# Minibinder variants against a pyruvate dehydrogenase acetyltransferase

The target is the dihydrolipoyllysine-residue acetyltransferase component of a bacterial pyruvate dehydrogenase complex.

Target sequence: MDFAKFGPIETKPLSRIQKISGANLSRNWVMIPHVTFNDECDITELEDFRKTVGKEWEKSGLKISPLAFIIKAAAEALKAFPTFNSSLDGDNLVLKQYYHIGFAADTPNGLVVPVIKDADKKGLRQIAQELTDLSKLAREGKLKPTDMQGATFTISSLGGIGGTSFTPIVNAPEVAILGVCKSQIKPVWNGKEFAPRLMCPLSLSFDHRVIDGAAAARFTVHLGKLLSDVRRLIL

Starting minibinder: EDPDDIFDKILELAEGNPEAEQLFFYYFNFFLQYYDDGGDDDDDDDDDDFRSKLYNFLKFFLRFLKELLQ

All structures here are computed rather than measured, so read every effect on binding as a prediction.

## 1. Y27Q

With Y27Q in the binder's helix 2, predicted affinity increases. The starting design has no reliable placement on the target, whereas Q27 rests against target V113 and M148 and hydrogen bonds to their backbone. A slim, flexible amide probably reaches these main-chain groups more easily than a tyrosine ring can. This variant becomes the working design.

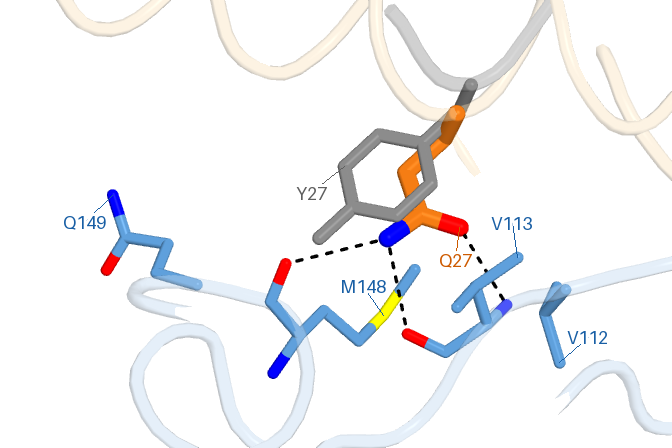
Y27Q near target V112, V113, M148 and Q149, with the old side chain in gray, the new one in orange and target residues in blue. In every panel, a dashed line is a polar contact in that particular model; the description keeps to bonds found in a majority of the models.

## 2. Y26L

The neighboring replacement Y26L ranks far worse and is dropped. In the working design, Y26 hydrogen bonds to target T154 and E174, lies against N171 and E174, and bonds to N171 through backbone. Leucine has neither ring nor hydroxyl, which may explain why the variant finds no convincing fit against this polar patch.

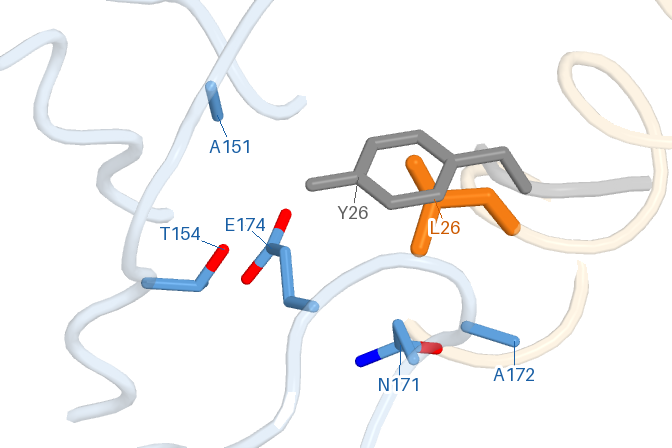
Y26L beside target T154, N171 and E174.

## 3. D5E, F28Y and F30L

Combining D5E in helix 1 with F28Y and F30L in helix 2 lowers predicted affinity. Beforehand, D5 has no consistent partner, F28 meets target I17 and S21, and F30 sits among target V113, T154, N171 and I177. Afterward the binding mode is uncertain. Disturbed packing at either phenylalanine is plausible, but the effects cannot be separated. None of the replacements is kept.

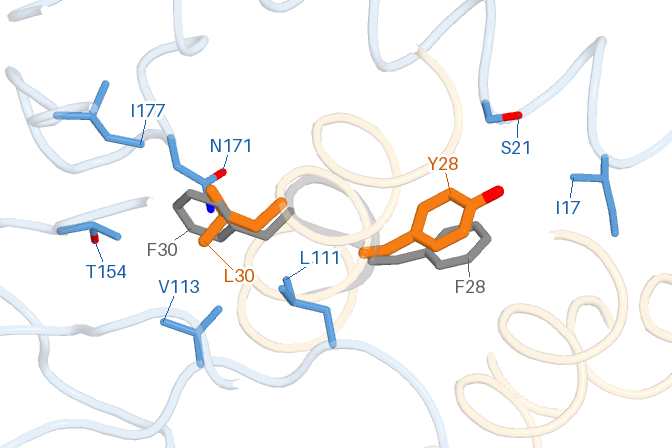
F30L and F28Y with target I17, S21, V113, T154, N171 and I177.

## 4. F25V, F30H and F61P

The variant with F25V and F30H in helix 2 and F61P in helix 3 comes out behind in the prediction and is set aside. F25 normally covers target I20 and N24, and F61 grazes target M148. Valine shortens the reach, histidine puts polarity beside target V113 and I177, and proline tends to break helices. Any of these could be why the binder no longer docks reliably.

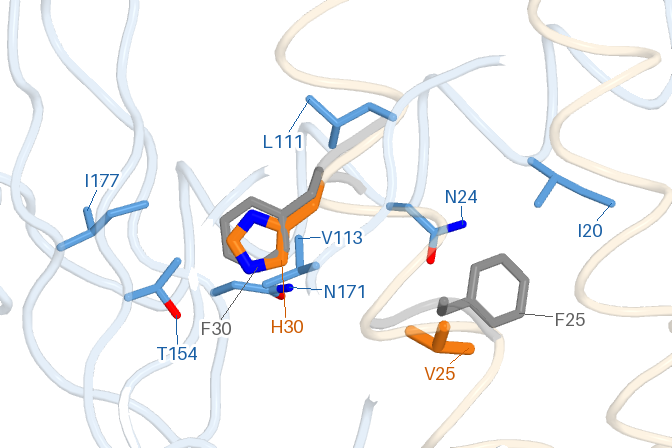
F30H and F25V with target I20, N24, V113 and I177.

## 5. F25Y, Y26L and F30Y

Predicted affinity is lower with F25Y, Y26L and F30Y, all in helix 2, so the working design stands. No dependable complex emerges. Y26L removes the hydroxyl facing target T154 and E174 and is already costly alone, so this variant says little about adding hydroxyls at binder positions 25 and 30.

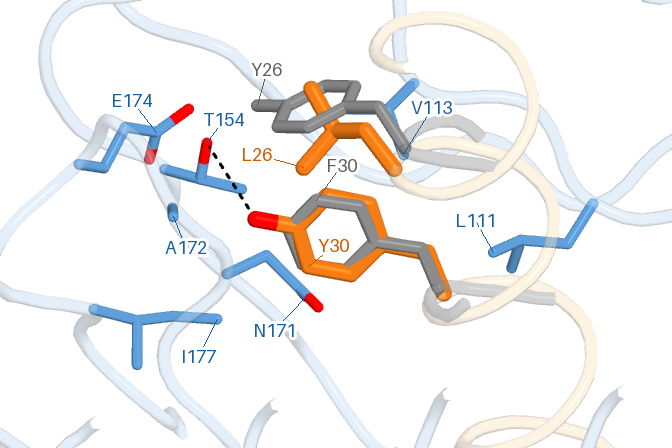
F30Y and Y26L among target V113, T154, N171 and E174.

## 6. P3K, F7M and L54I

P3K and F7M in helix 1, together with L54I in helix 3, leave predicted affinity about the same. M7 preserves the phenylalanine's contacts with target I17 and I20. K3 and I54 engage target I17 more fully than their predecessors, and binder L32 reaches target S21, but binder D4 and F28 lose touch with I17. Packing seems to be redistributed without net benefit, and the variant is not adopted.

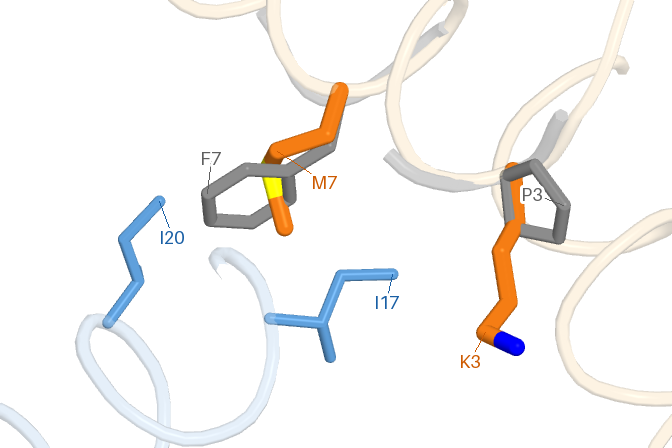
F7M and P3K next to target I17 and I20.

## 7. L11F

Predicted affinity decreases with L11F in helix 1. L11 only brushes target I20, yet with phenylalanine the whole binder's placement becomes uncertain. So light a contact does not explain the result, though the larger ring might crowd the interface or the binder's own helices. Leucine stays.

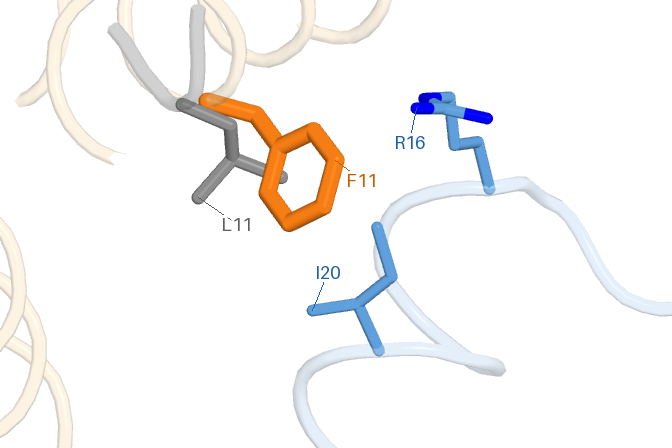
L11F alongside target R16 and I20.

## 8. L11H, Q27N and Q33N

Adding L11H in helix 1 along with Q27N and Q33N in helix 2 gives a variant that ranks worse and is discarded. It has no well-defined bound position. Q27 normally hydrogen bonds to the backbone of target V113 and M148, and Q33 to that of target I169. Asparagine is a methylene shorter and may not span those gaps, while histidine makes position 11 more polar. No single replacement can be blamed.

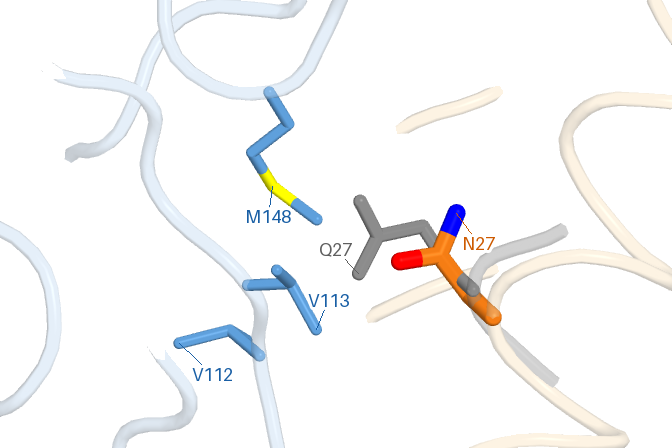
Q27N facing target V112, V113 and M148.

## 9. D8E, D49Y and F64V

With D8E in helix 1 and D49Y and F64V in helix 3, the binder comes out far ahead in the prediction. E8 maintains the salt bridge to target R16. Y49 lightly touches target D106, where D49 has no regular contact, and V64 keeps target P145 and M148 while giving up K144.

Elsewhere, binder L23 gains contact with target P145, binder L32 meets target S21, and binder Y34 hydrogen bonds to target D106. The smaller valine may let the helices settle, and removing an acid near D106 may ease repulsion, but neither effect is isolated. All three replacements enter the working design.

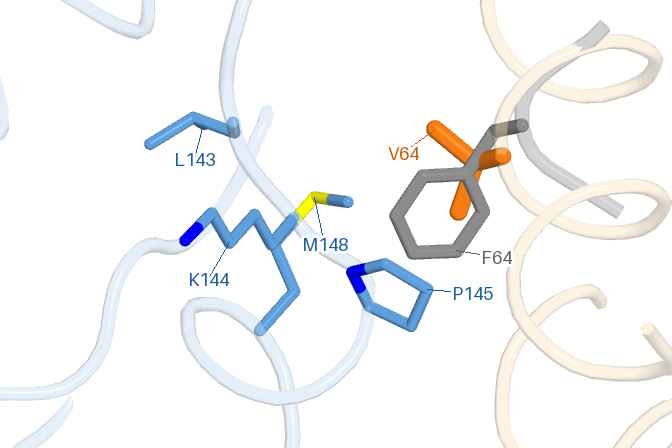
F64V against target K144, P145 and M148.

## 10. Q33N, D37E and R51Q

Predicted affinity is higher with Q33N in helix 2, D37E in the following loop and R51Q in helix 3. N33 still lies against target I169 but loses the backbone hydrogen bond, so that bond appears dispensable. The longer E37 just reaches target F166 through I169, and binder Y26 adds contact with target P173. Position 51 has no stable partner before or after. These small shifts do not clearly explain the gain. The whole set is carried forward.

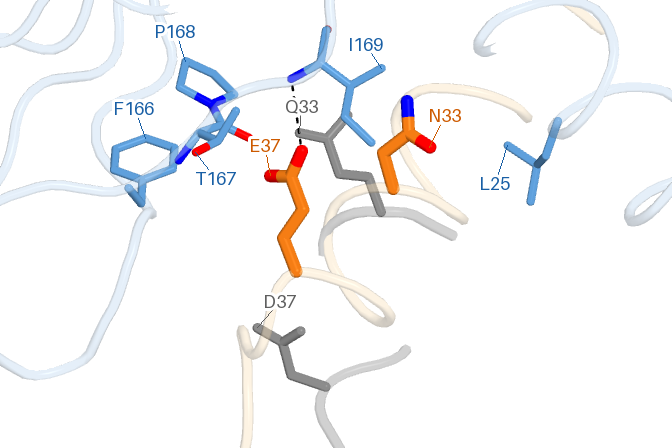
Q33N and D37E near target F166, T167, P168 and I169.

## 11. F30Y, E67P and L68K

F30Y in helix 2, combined with E67P and L68K at the end of helix 3, ranks worse and is not kept. Y30 retains the ring's packing and adds hydrogen bonds to target T154 and E174. However, P67 and K68 both let go of target P145, and binder E19 loses its bond to target Q149. Proline may fray the helix end, or burying the new hydroxyl may cost more than its bonds return.

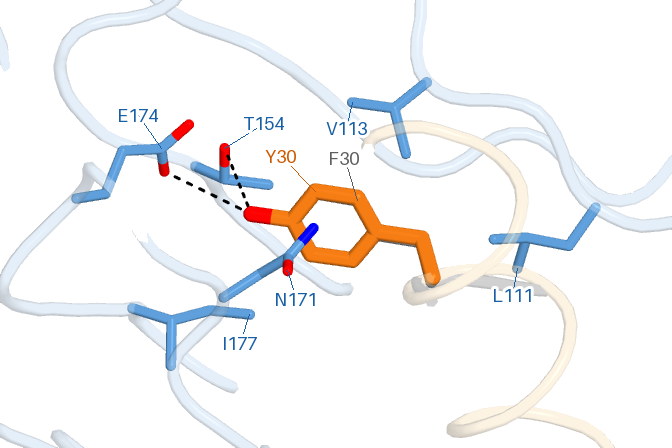
F30Y surrounded by target V113, T154, N171 and E174.

## 12. E19T, Y34L and E67Q

Predicted affinity decreases sharply with E19T and Y34L in helix 2 and E67Q in helix 3. T19 only skims target Q149, losing the glutamate's hydrogen bond. L34 keeps target L111 and adds S156, but gives up both packing and hydrogen bonding with D106. Q67 still meets target P145.

New contacts from binder F28 to target S21 and binder F31 to target L111 do not compensate. The lost polar contacts may matter together, although no replacement is tested alone here. The working design is unchanged.

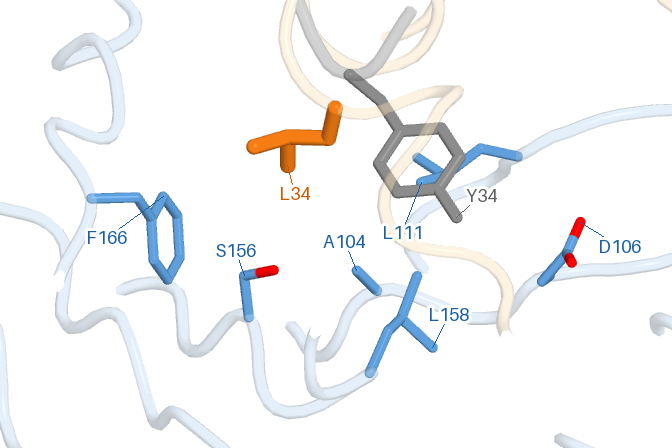
Y34L with target D106, L111 and S156.

## 13. D4E

D4E in helix 1 ranks about level with the working design. E4 still touches target I17 and adds hydrogen bonds to target S15 and the backbone of R16 and I17. A carboxylate suits the start of a helix, but shedding water and fixing a flexible side chain may cancel the benefit. D4 is retained.

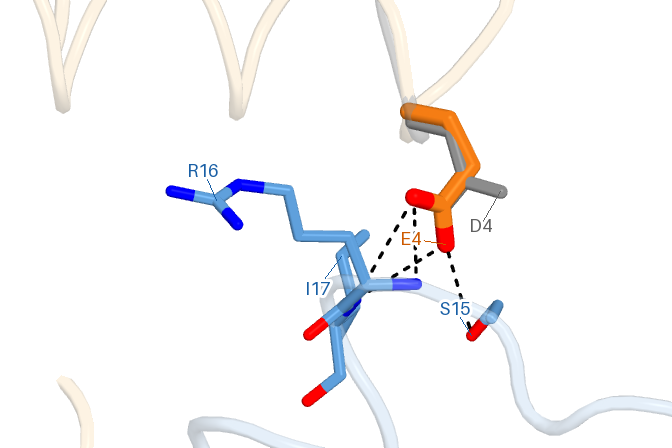
D4E at target S15, R16 and I17.

## 14. F30M

Predicted affinity hardly moves with F30M in helix 2. Methionine keeps target V113 and N171 and trades T154 for I177, while binder N29 loses its hydrogen bond to target N171. A flexible nonpolar chain apparently fills this space about as well as a ring. The working design keeps F30.

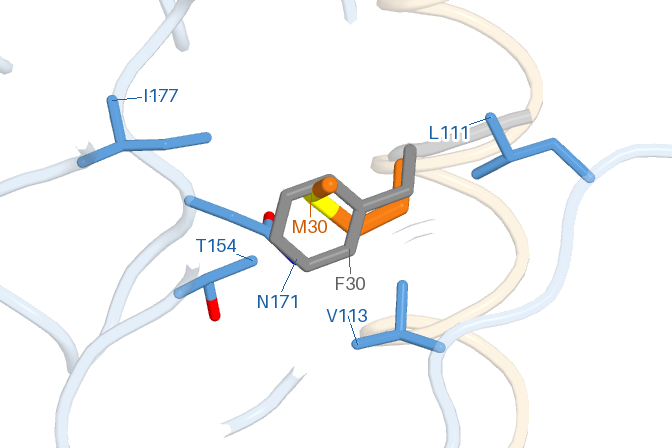
F30M among target V113, T154, N171 and I177.

## 15. Y34F

Y34F in helix 2 comes out roughly even in the prediction and is not adopted. Phenylalanine loses the hydrogen bond to target D106 but stays against D106 and L111 and also reaches L158. The hydroxyl therefore looks optional. Losing this bond is unlikely to explain variant 12 by itself, which leaves the missing ring or the other replacements as candidates.

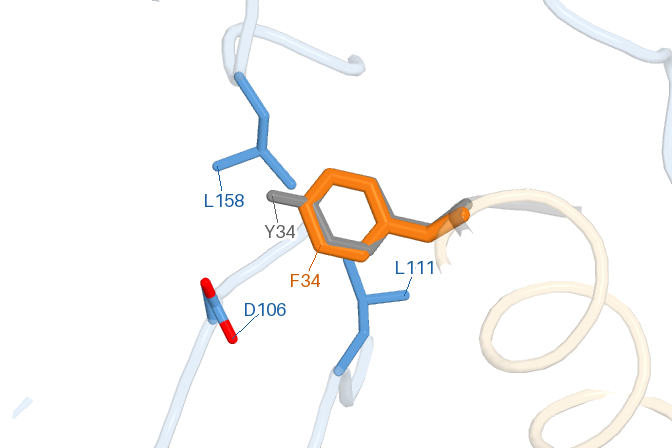
Y34F beside target D106, L111 and L158.

## 16. L32M

With L32M in helix 2, predicted affinity is essentially unchanged. Both side chains lie against target S21 and L25, suggesting that either medium-sized nonpolar residue serves. An added contact between binder F28 and target S21 brings no evident advantage, and L32 stays.

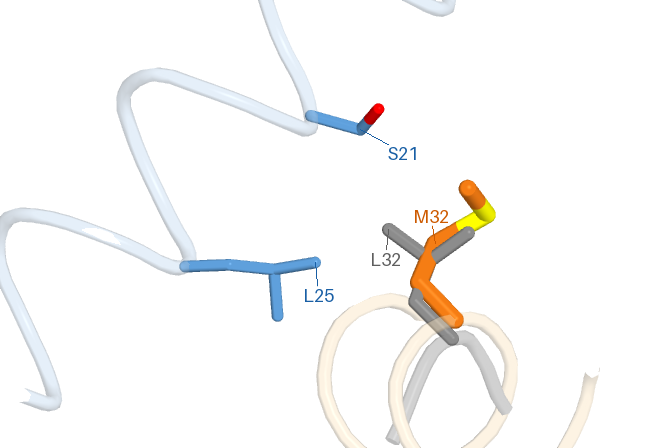
L32M next to target S21 and L25.

## The final design and what the target favors

Variant 10 is the best overall and ranks far better than the start, with a confidently modeled interface. It carries D8E, Y27Q, Q33N, D37E, D49Y, R51Q and F64V.

Final sequence: EDPDDIFEKILELAEGNPEAEQLFFYQFNFFLNYYDEGGDDDDDDDDDYFQSKLYNFLKFFLRVLKELLQ

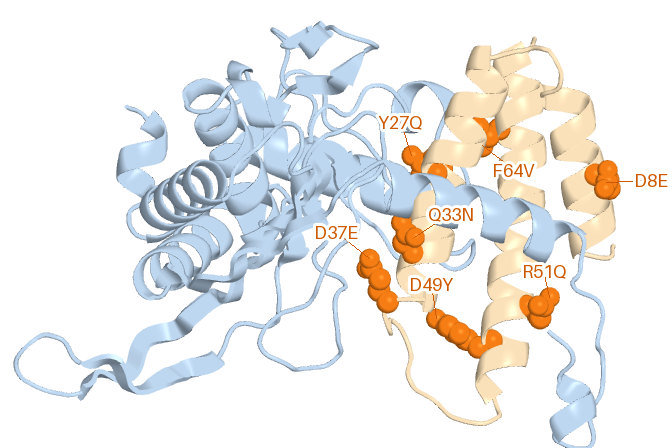
The final complex, with the target in pale blue, the binder in pale orange and side chains that differ from the start as orange spheres.

The clearest preferences lie in binder helix 2. The predictions favor tyrosine at 26, against target N171 and E174, and glutamine at 27, reaching the backbone of target V113 and M148. Nearby positions accept some choice: phenylalanine or methionine at 30, leucine or methionine at 32, and tyrosine or phenylalanine at 34.

The flanking helices extend the interface, although the evidence there comes mostly from combined replacements. The favored design has a nonpolar residue at 7 over target I17 and I20, and an acid at 8 paired with target R16. Binder L23, V64, E67 and L68 gather around target P145, and binder E19 bonds to target Q149. Binder K53 pairs with target D106, and binder F57 and F60 cover target V112, but those positions are never varied.

The predictions disfavor leucine at 26, tyrosine at 27 and phenylalanine at 11. They also count against the combinations that put proline in helix 3, leucine, histidine or tyrosine at 30, asparagine at 27, or shorter side chains at both 19 and 34. Extra hydrogen bonds do not reliably raise predicted affinity, so preserving Y26, Q27 and the nonpolar packing around them comes first.